The binder covers a largely helical patch on a DUF3343 domain-containing protein from a Clostridiales bacterium. The patch is rich in alanine and other small residues, with a few polar side chains and accessible backbone groups that can form hydrogen bonds.

Target sequence: MVDCTAVIGSMTTAQKAQKALATAAIRANVVKLDSSVTKRGCAYGVEYDCIQEANVKAVLNASGICISRIVRGGGYM

The starting binder is a 121-residue nanobody (VHH): QVQLVESGGGLVQAGDSLRLSCAASGLTSSIIIEGWFRQAPGREREFVASIHVKSGEKYGTDSVKGRFAISRDNAKNTMYLQMNSLKPEDTAVYYCAAITRSPSGTLSVYWGQGTQVTVSS

Numbering is sequential along each chain and follows no antibody scheme. All structures and binding effects here are computed, not measured in the laboratory. Each variant is made from, and compared with, the best design so far, called the parent.

## Variant 1: S50W

With S50W in CDR2, the binder is predicted to bind more weakly than the parent. Ser50 hydrogen-bonds to the backbone of target Ala62. The variant cannot be placed reliably on the target, perhaps because the indole is too large for this close approach.

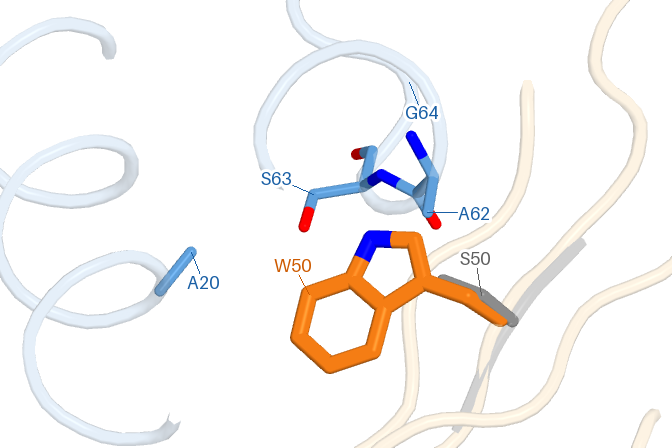
S50W laid onto the parent's pose near target Ala62 and Ser63, with the old side chain gray, the new one orange and target residues blue. Each close-up shows one of several predicted models, with close polar atoms joined by dashes; the text follows the consensus of the predictions, so the two can differ.

## Variant 2: T106R

T106R in CDR3 gives a predicted affinity gain. Neither threonine nor arginine keeps a steady contact with the target, so the contacts do not explain the result. This variant becomes the parent.

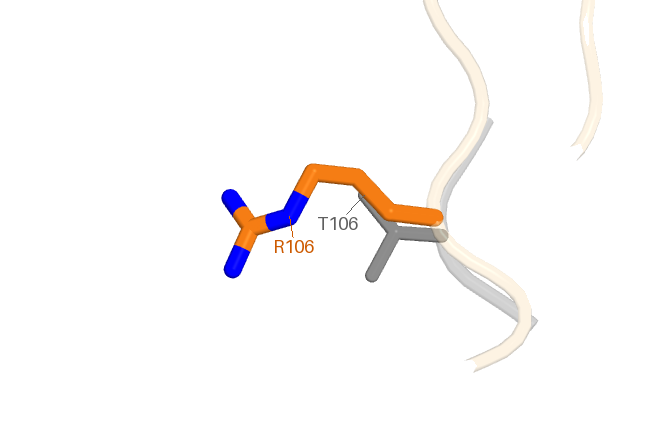
T106R, with no target residue near enough to draw.

## Variant 3: Y59N

Taken on its own, Y59N in CDR2 is predicted to disfavor binding. Tyr59 rests against target Ser63, whereas the shorter asparagine finds no lasting partner. Binder Ile33 also loses target Val59, and His52 its hydrogen bond to target Ser63, suggesting that the ring supports neighboring contacts.

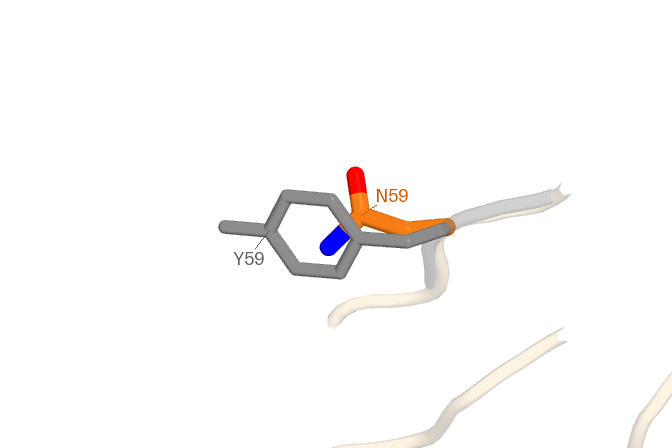
Y59N, with the parent laid onto the new pose and no target residue in range.

## Variant 4: H52F

In silico, the affinity of the H52F variant declines relative to the parent. His52 in CDR2 lies against target Ala20 and hydrogen-bonds to target Thr23 and Ser63. Phenylalanine touches all three but has no ring nitrogens, and the lost hydrogen bonds are the likely cost.

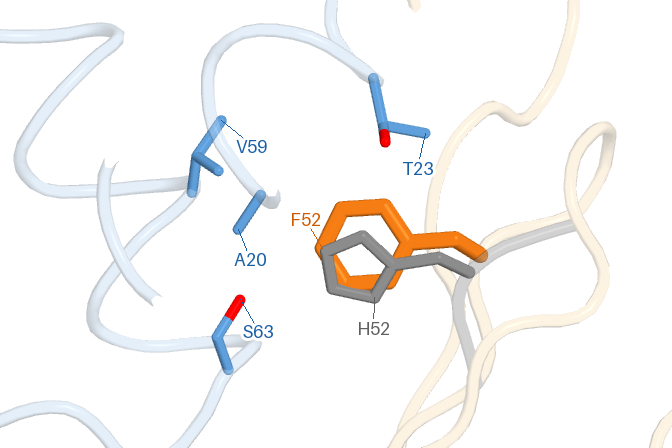
H52F beside target Ala20, Thr23 and Ser63.

## Variant 5: L107V

Following L107V in CDR3, predicted binding is greatly reduced. Both side chains contact target Asn55, while binder Tyr59 trades target Ser63 for Lys16. Valine is shorter and branches next to the backbone, which may change how the loop sits.

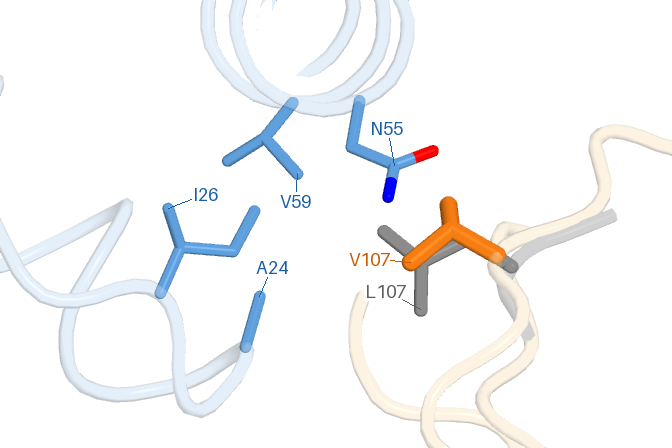
L107V among target Ala24, Ile26, Asn55 and Val59.

## Variant 6: I99F

Under I99F in CDR3, the interface is expected to weaken. Ile99 touches target Ala58 and Ala62. Phenylalanine keeps only Ala62, which binder Ile33 now also reaches. A large, rigid ring probably fits poorly against this helix face.

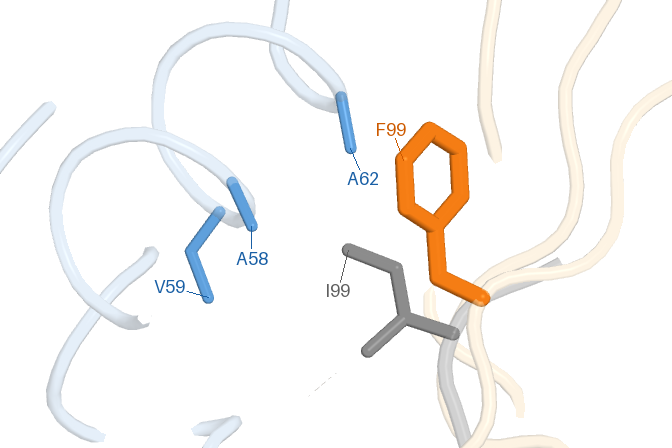
I99F facing target Ala58, Val59 and Ala62.

## Variant 7: S50F

The S50F binder is predicted to bind far more weakly than the parent. Phenylalanine lacks the hydroxyl that bonds to the backbone of target Ala62 and, as with tryptophan, no dependable pose emerges. Both the added bulk and the missing bond may contribute.

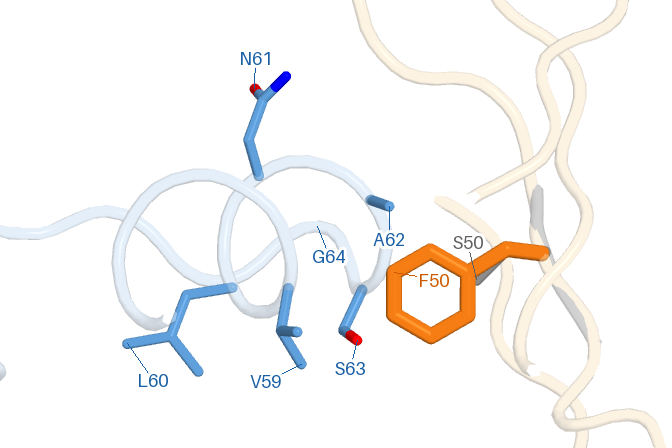
S50F laid onto the parent's pose, near target Asn61, Ala62 and Ser63.

## Variant 8: H52F+E57D+S108N

H52F+E57D+S108N yields a predicted affinity gain and becomes the parent. Phe52 lies against target Ala20 and Thr23, without histidine's hydrogen bonds. In CDR2, Glu57 grazes target Lys19, and Asp57 grazes Thr23 as well. Position 108 in CDR3 has no steady contact before or after.

Elsewhere, the backbones of binder Gly105 and Leu107 gain hydrogen bonds to target Asn55, while Ile32 loosens from target Ala24. The new bonds may explain the gain. Since H52F alone is unfavorable, one or both of its companions probably help, but neither is isolated.

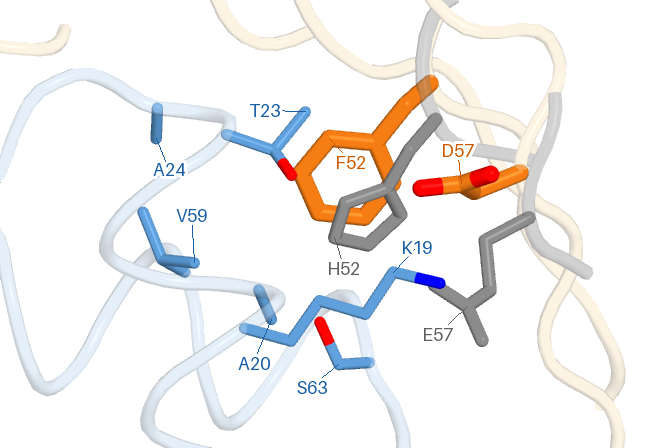
H52F and E57D near target Lys19, Ala20 and Thr23.

## Variant 9: L107Y

By itself, L107Y appears to disfavor binding in the model. Tyrosine keeps leucine's packing against target Asn55, adds Ile26 and hydrogen-bonds to the backbone of target Ala24 and Ala25. However, both CDR3 backbone bonds to Asn55 disappear, as does the bond from binder Arg101 to the Ala24 backbone. The new contacts seem not to repay those losses.

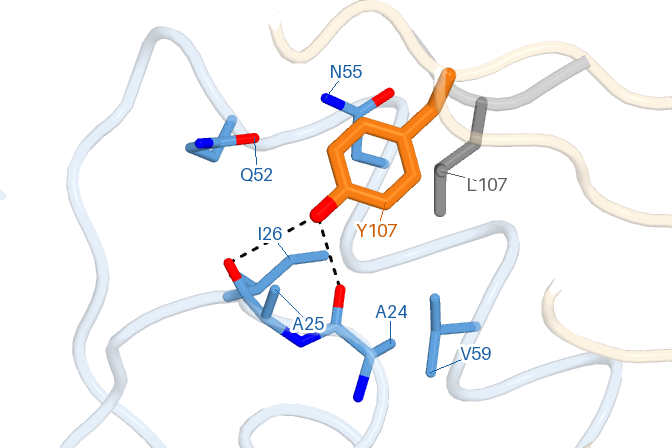
L107Y with target Ala24, Ala25, Ile26 and Asn55.

## Variant 10: I33N+Y59F+R101Y

In silico, I33N+Y59F+R101Y falls far below the parent in affinity. In CDR1, Asn33 gives up isoleucine's nonpolar contact with target Val59 and only brushes Ala62. Phe59 keeps target Ser63 but loses Lys16. In CDR3, Tyr101 skims target Ala24 and Ala25 without arginine's backbone hydrogen bond. Any of these losses could contribute.

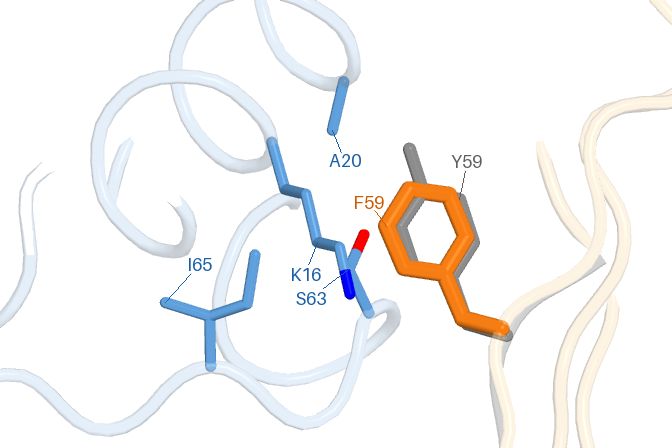
Y59F near target Lys16, Ala20 and Ser63.

## Variant 11: S50Q

Following S50Q, modelled binding is sharply reduced. Glutamine hydrogen-bonds to target Ser63 instead of the Ala62 backbone, and the pose shifts. CDR1 gains contacts with target Ala20, Thr23 and Ala24, but binder Ile33, Phe37 and Phe47 lose target Val59, Asn61 and Ala62, respectively. Even a polar replacement seems too long here.

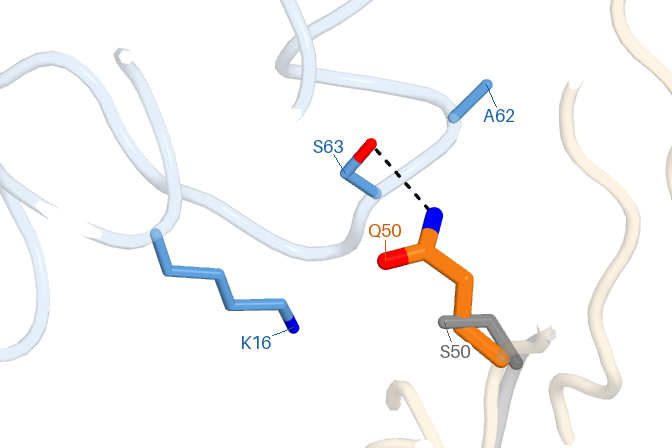
S50Q near target Lys16, Ala62 and Ser63, with the parent laid onto the new pose.

## Variant 12: F52S

Under F52S, the interface is expected to become much weaker. The ring covers target Ala20 and Thr23, whereas serine scarcely reaches Thr23. Both CDR3 backbone bonds to target Asn55 also vanish, so a ring at 52 may help seat the binder as a whole.

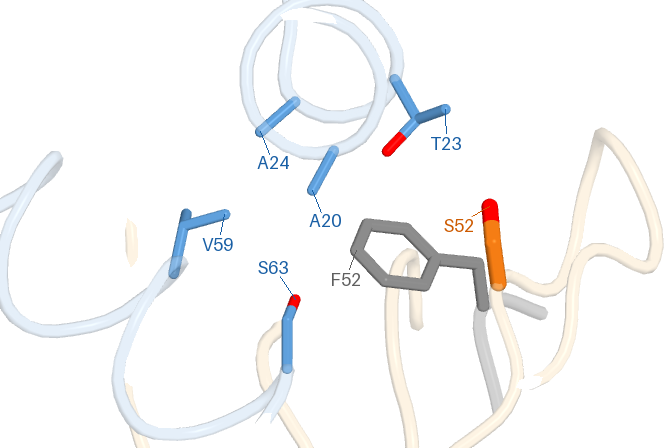
F52S beside target Ala20, Thr23 and Ala24.

## Variant 13: K54R+K58I+R106I

With K54R+K58I+R106I, the binder is predicted to bind far more weakly than the parent. CDR2 positions 54 and 58 make no stable contact in either form. Ile106 loses arginine's light touch on target Asn55, and the flanking backbone bonds to Asn55 go too. A disturbed CDR3 is a plausible cause, though the three effects cannot be separated.

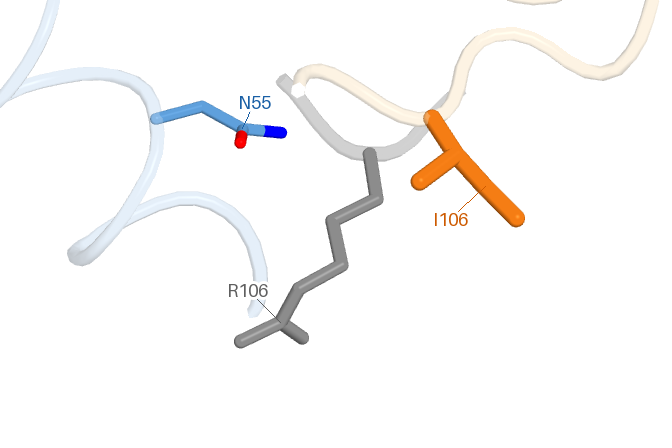
R106I next to target Asn55.

## Variant 14: I33V+F52H+Y59I

I33V+F52H+Y59I brings a large predicted affinity loss. In the parent, Ile33 touches target Val59, Phe52 target Ala20 and Thr23, and Tyr59 target Lys16 and Ser63. The variant has no trustworthy pose from which to read contacts. Histidine serves at 52 in earlier parents, which casts suspicion on the other two substitutions without isolating either.

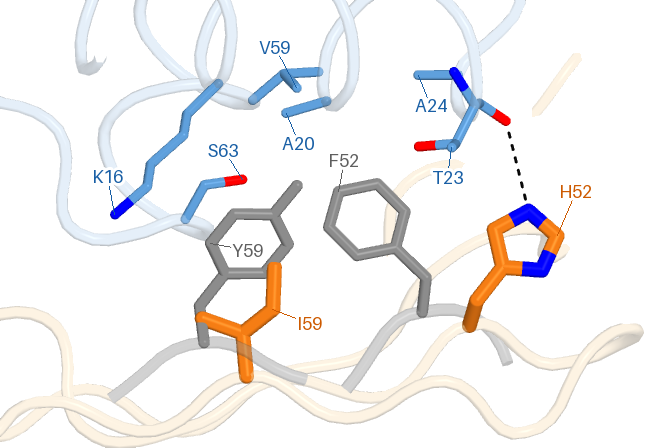
F52H and Y59I with target Lys16, Ala20, Thr23 and Ser63.

## Variant 15: I32V+Y59F+L107F

Taken together, I32V+Y59F+L107F is predicted to disfavor binding. Val32 in CDR1 loses a marginal contact with target Ala24, and Phe59 exchanges target Lys16 for Ala20. Phe107 retains leucine's packing and backbone bond with target Asn55 and adds Ala24 and Val59. The interface gains packing, so the contacts do not readily explain the decline.

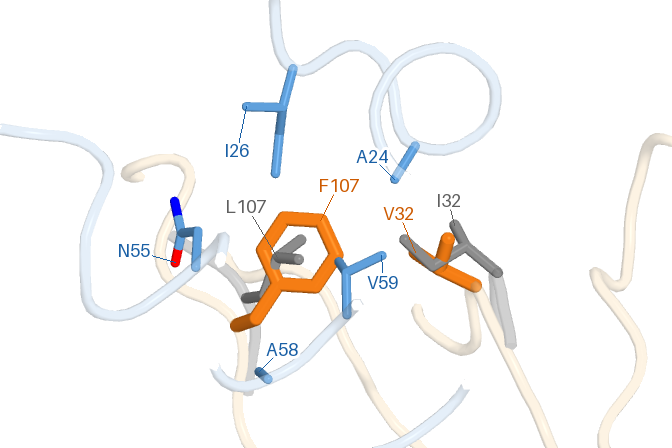
L107F and I32V near target Ala24, Asn55 and Val59.

## Variant 16: K58T+R101L+P103A

Computed affinity for K58T+R101L+P103A declines steeply. Leu101 touches target Ala24, but its side chain cannot make arginine's hydrogen bond to that backbone. Binder Ile33, Tyr59 and Ile99 lose target Val59, Ser63 and Ala58, respectively, although Ile32 and Ile99 find other partners. Binder positions 58 and 103 have no steady contact either way, but removing proline could loosen CDR3, so the lost bond may be only part of the cause.

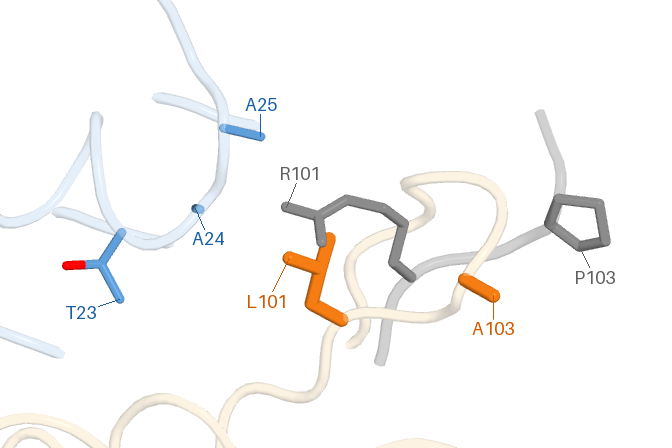
R101L and P103A by target Thr23, Ala24 and Ala25.

## Variant 17: L107I

Following L107I, predicted binding is greatly reduced. Leu107 holds target Asn55 through packing and a backbone bond, while the isoleucine variant cannot be placed with confidence. As the two residues are isomers, shape probably matters: isoleucine branches at the beta carbon, like the strongly disfavored valine.

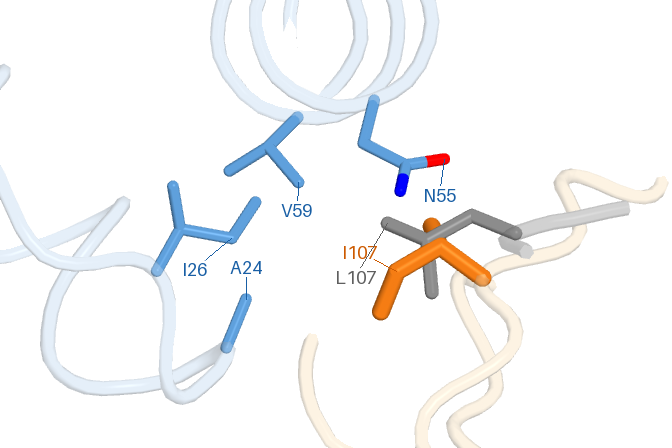
L107I with target Ala24, Ile26, Asn55 and Val59.

## Variant 18: T100V

Under T100V in CDR3, the interface is expected to weaken. Neither residue steadily touches the target, leaving the result unexplained by contacts. The threonine hydroxyl may help shape the loop.

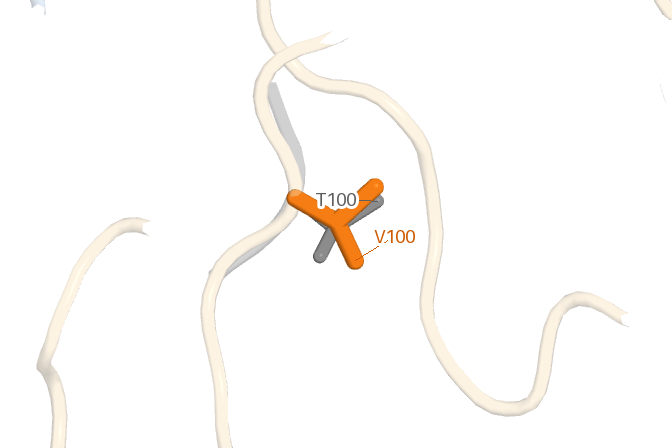
T100V, with no target residue close enough to show.

## Variant 19: I99V

The I99V binder is predicted to bind more strongly than the parent, and the substitution is kept. Ile99 sits against target Ala58, whereas valine only brushes Ala58 and Ala62, and binder Ile33 gains contact with Ala62. Together with the loss for phenylalanine, this suggests that less bulk lets the binder settle better against the helix.

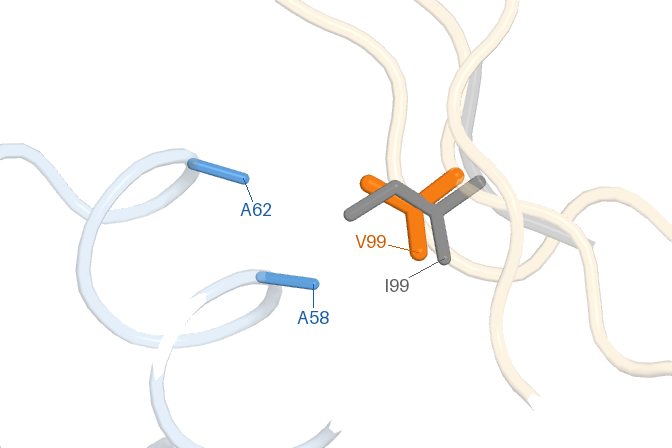
I99V facing target Ala58 and Ala62.

## The resulting design

The best design carries H52F+E57D+I99V+T106R+S108N. Its interface is modelled with confidence, and its predicted binding is far better than that of the starting nanobody.

Final sequence: QVQLVESGGGLVQAGDSLRLSCAASGLTSSIIIEGWFRQAPGREREFVASIFVKSGDKYGTDSVKGRFAISRDNAKNTMYLQMNSLKPEDTAVYYCAAVTRSPSGRLNVYWGQGTQVTVSS

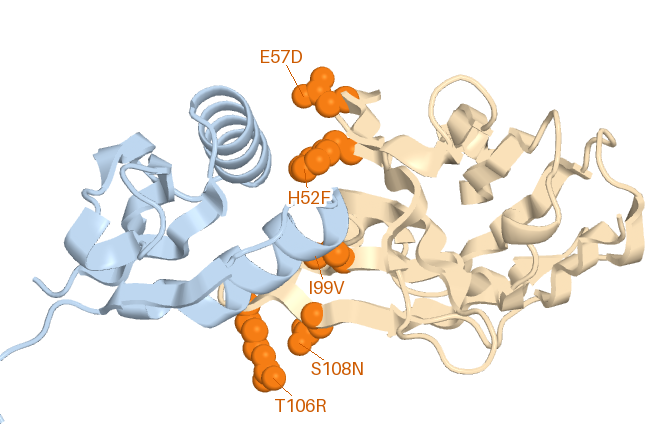
The final complex, with the target pale blue, the binder pale orange and side chains that differ from the start as orange spheres.

## What this target wants

The predictions favor close nonpolar packing secured by hydrogen bonds that involve backbone groups. Binder Ile33 covers target Val59 and Ala62, while framework Phe37 and Phe47, which are never varied, cover target Asn61 through Gly64. Rings are preferred at binder positions 52 and 59, over target Ala20, Thr23 and Ser63, although Phe52 comes out ahead of histidine only alongside E57D+S108N.

The favored polar anchors are a small Ser50 for the backbone of target Ala62, Arg101 for the backbone of target Ala24, and the backbones of Gly105 and Leu107 for target Asn55. The evidence for Ile33 and Arg101 comes only from combined substitutions. Within CDR3, the predictions prefer valine at 99, threonine at 100, arginine at 106 and leucine at 107.

They disfavor larger residues at 50, small polar ones at 52 or 59, phenylalanine at 99, and tyrosine or especially beta-branched residues at 107. Added contacts do not reliably improve predicted binding, particularly when they displace the existing hydrogen bonds.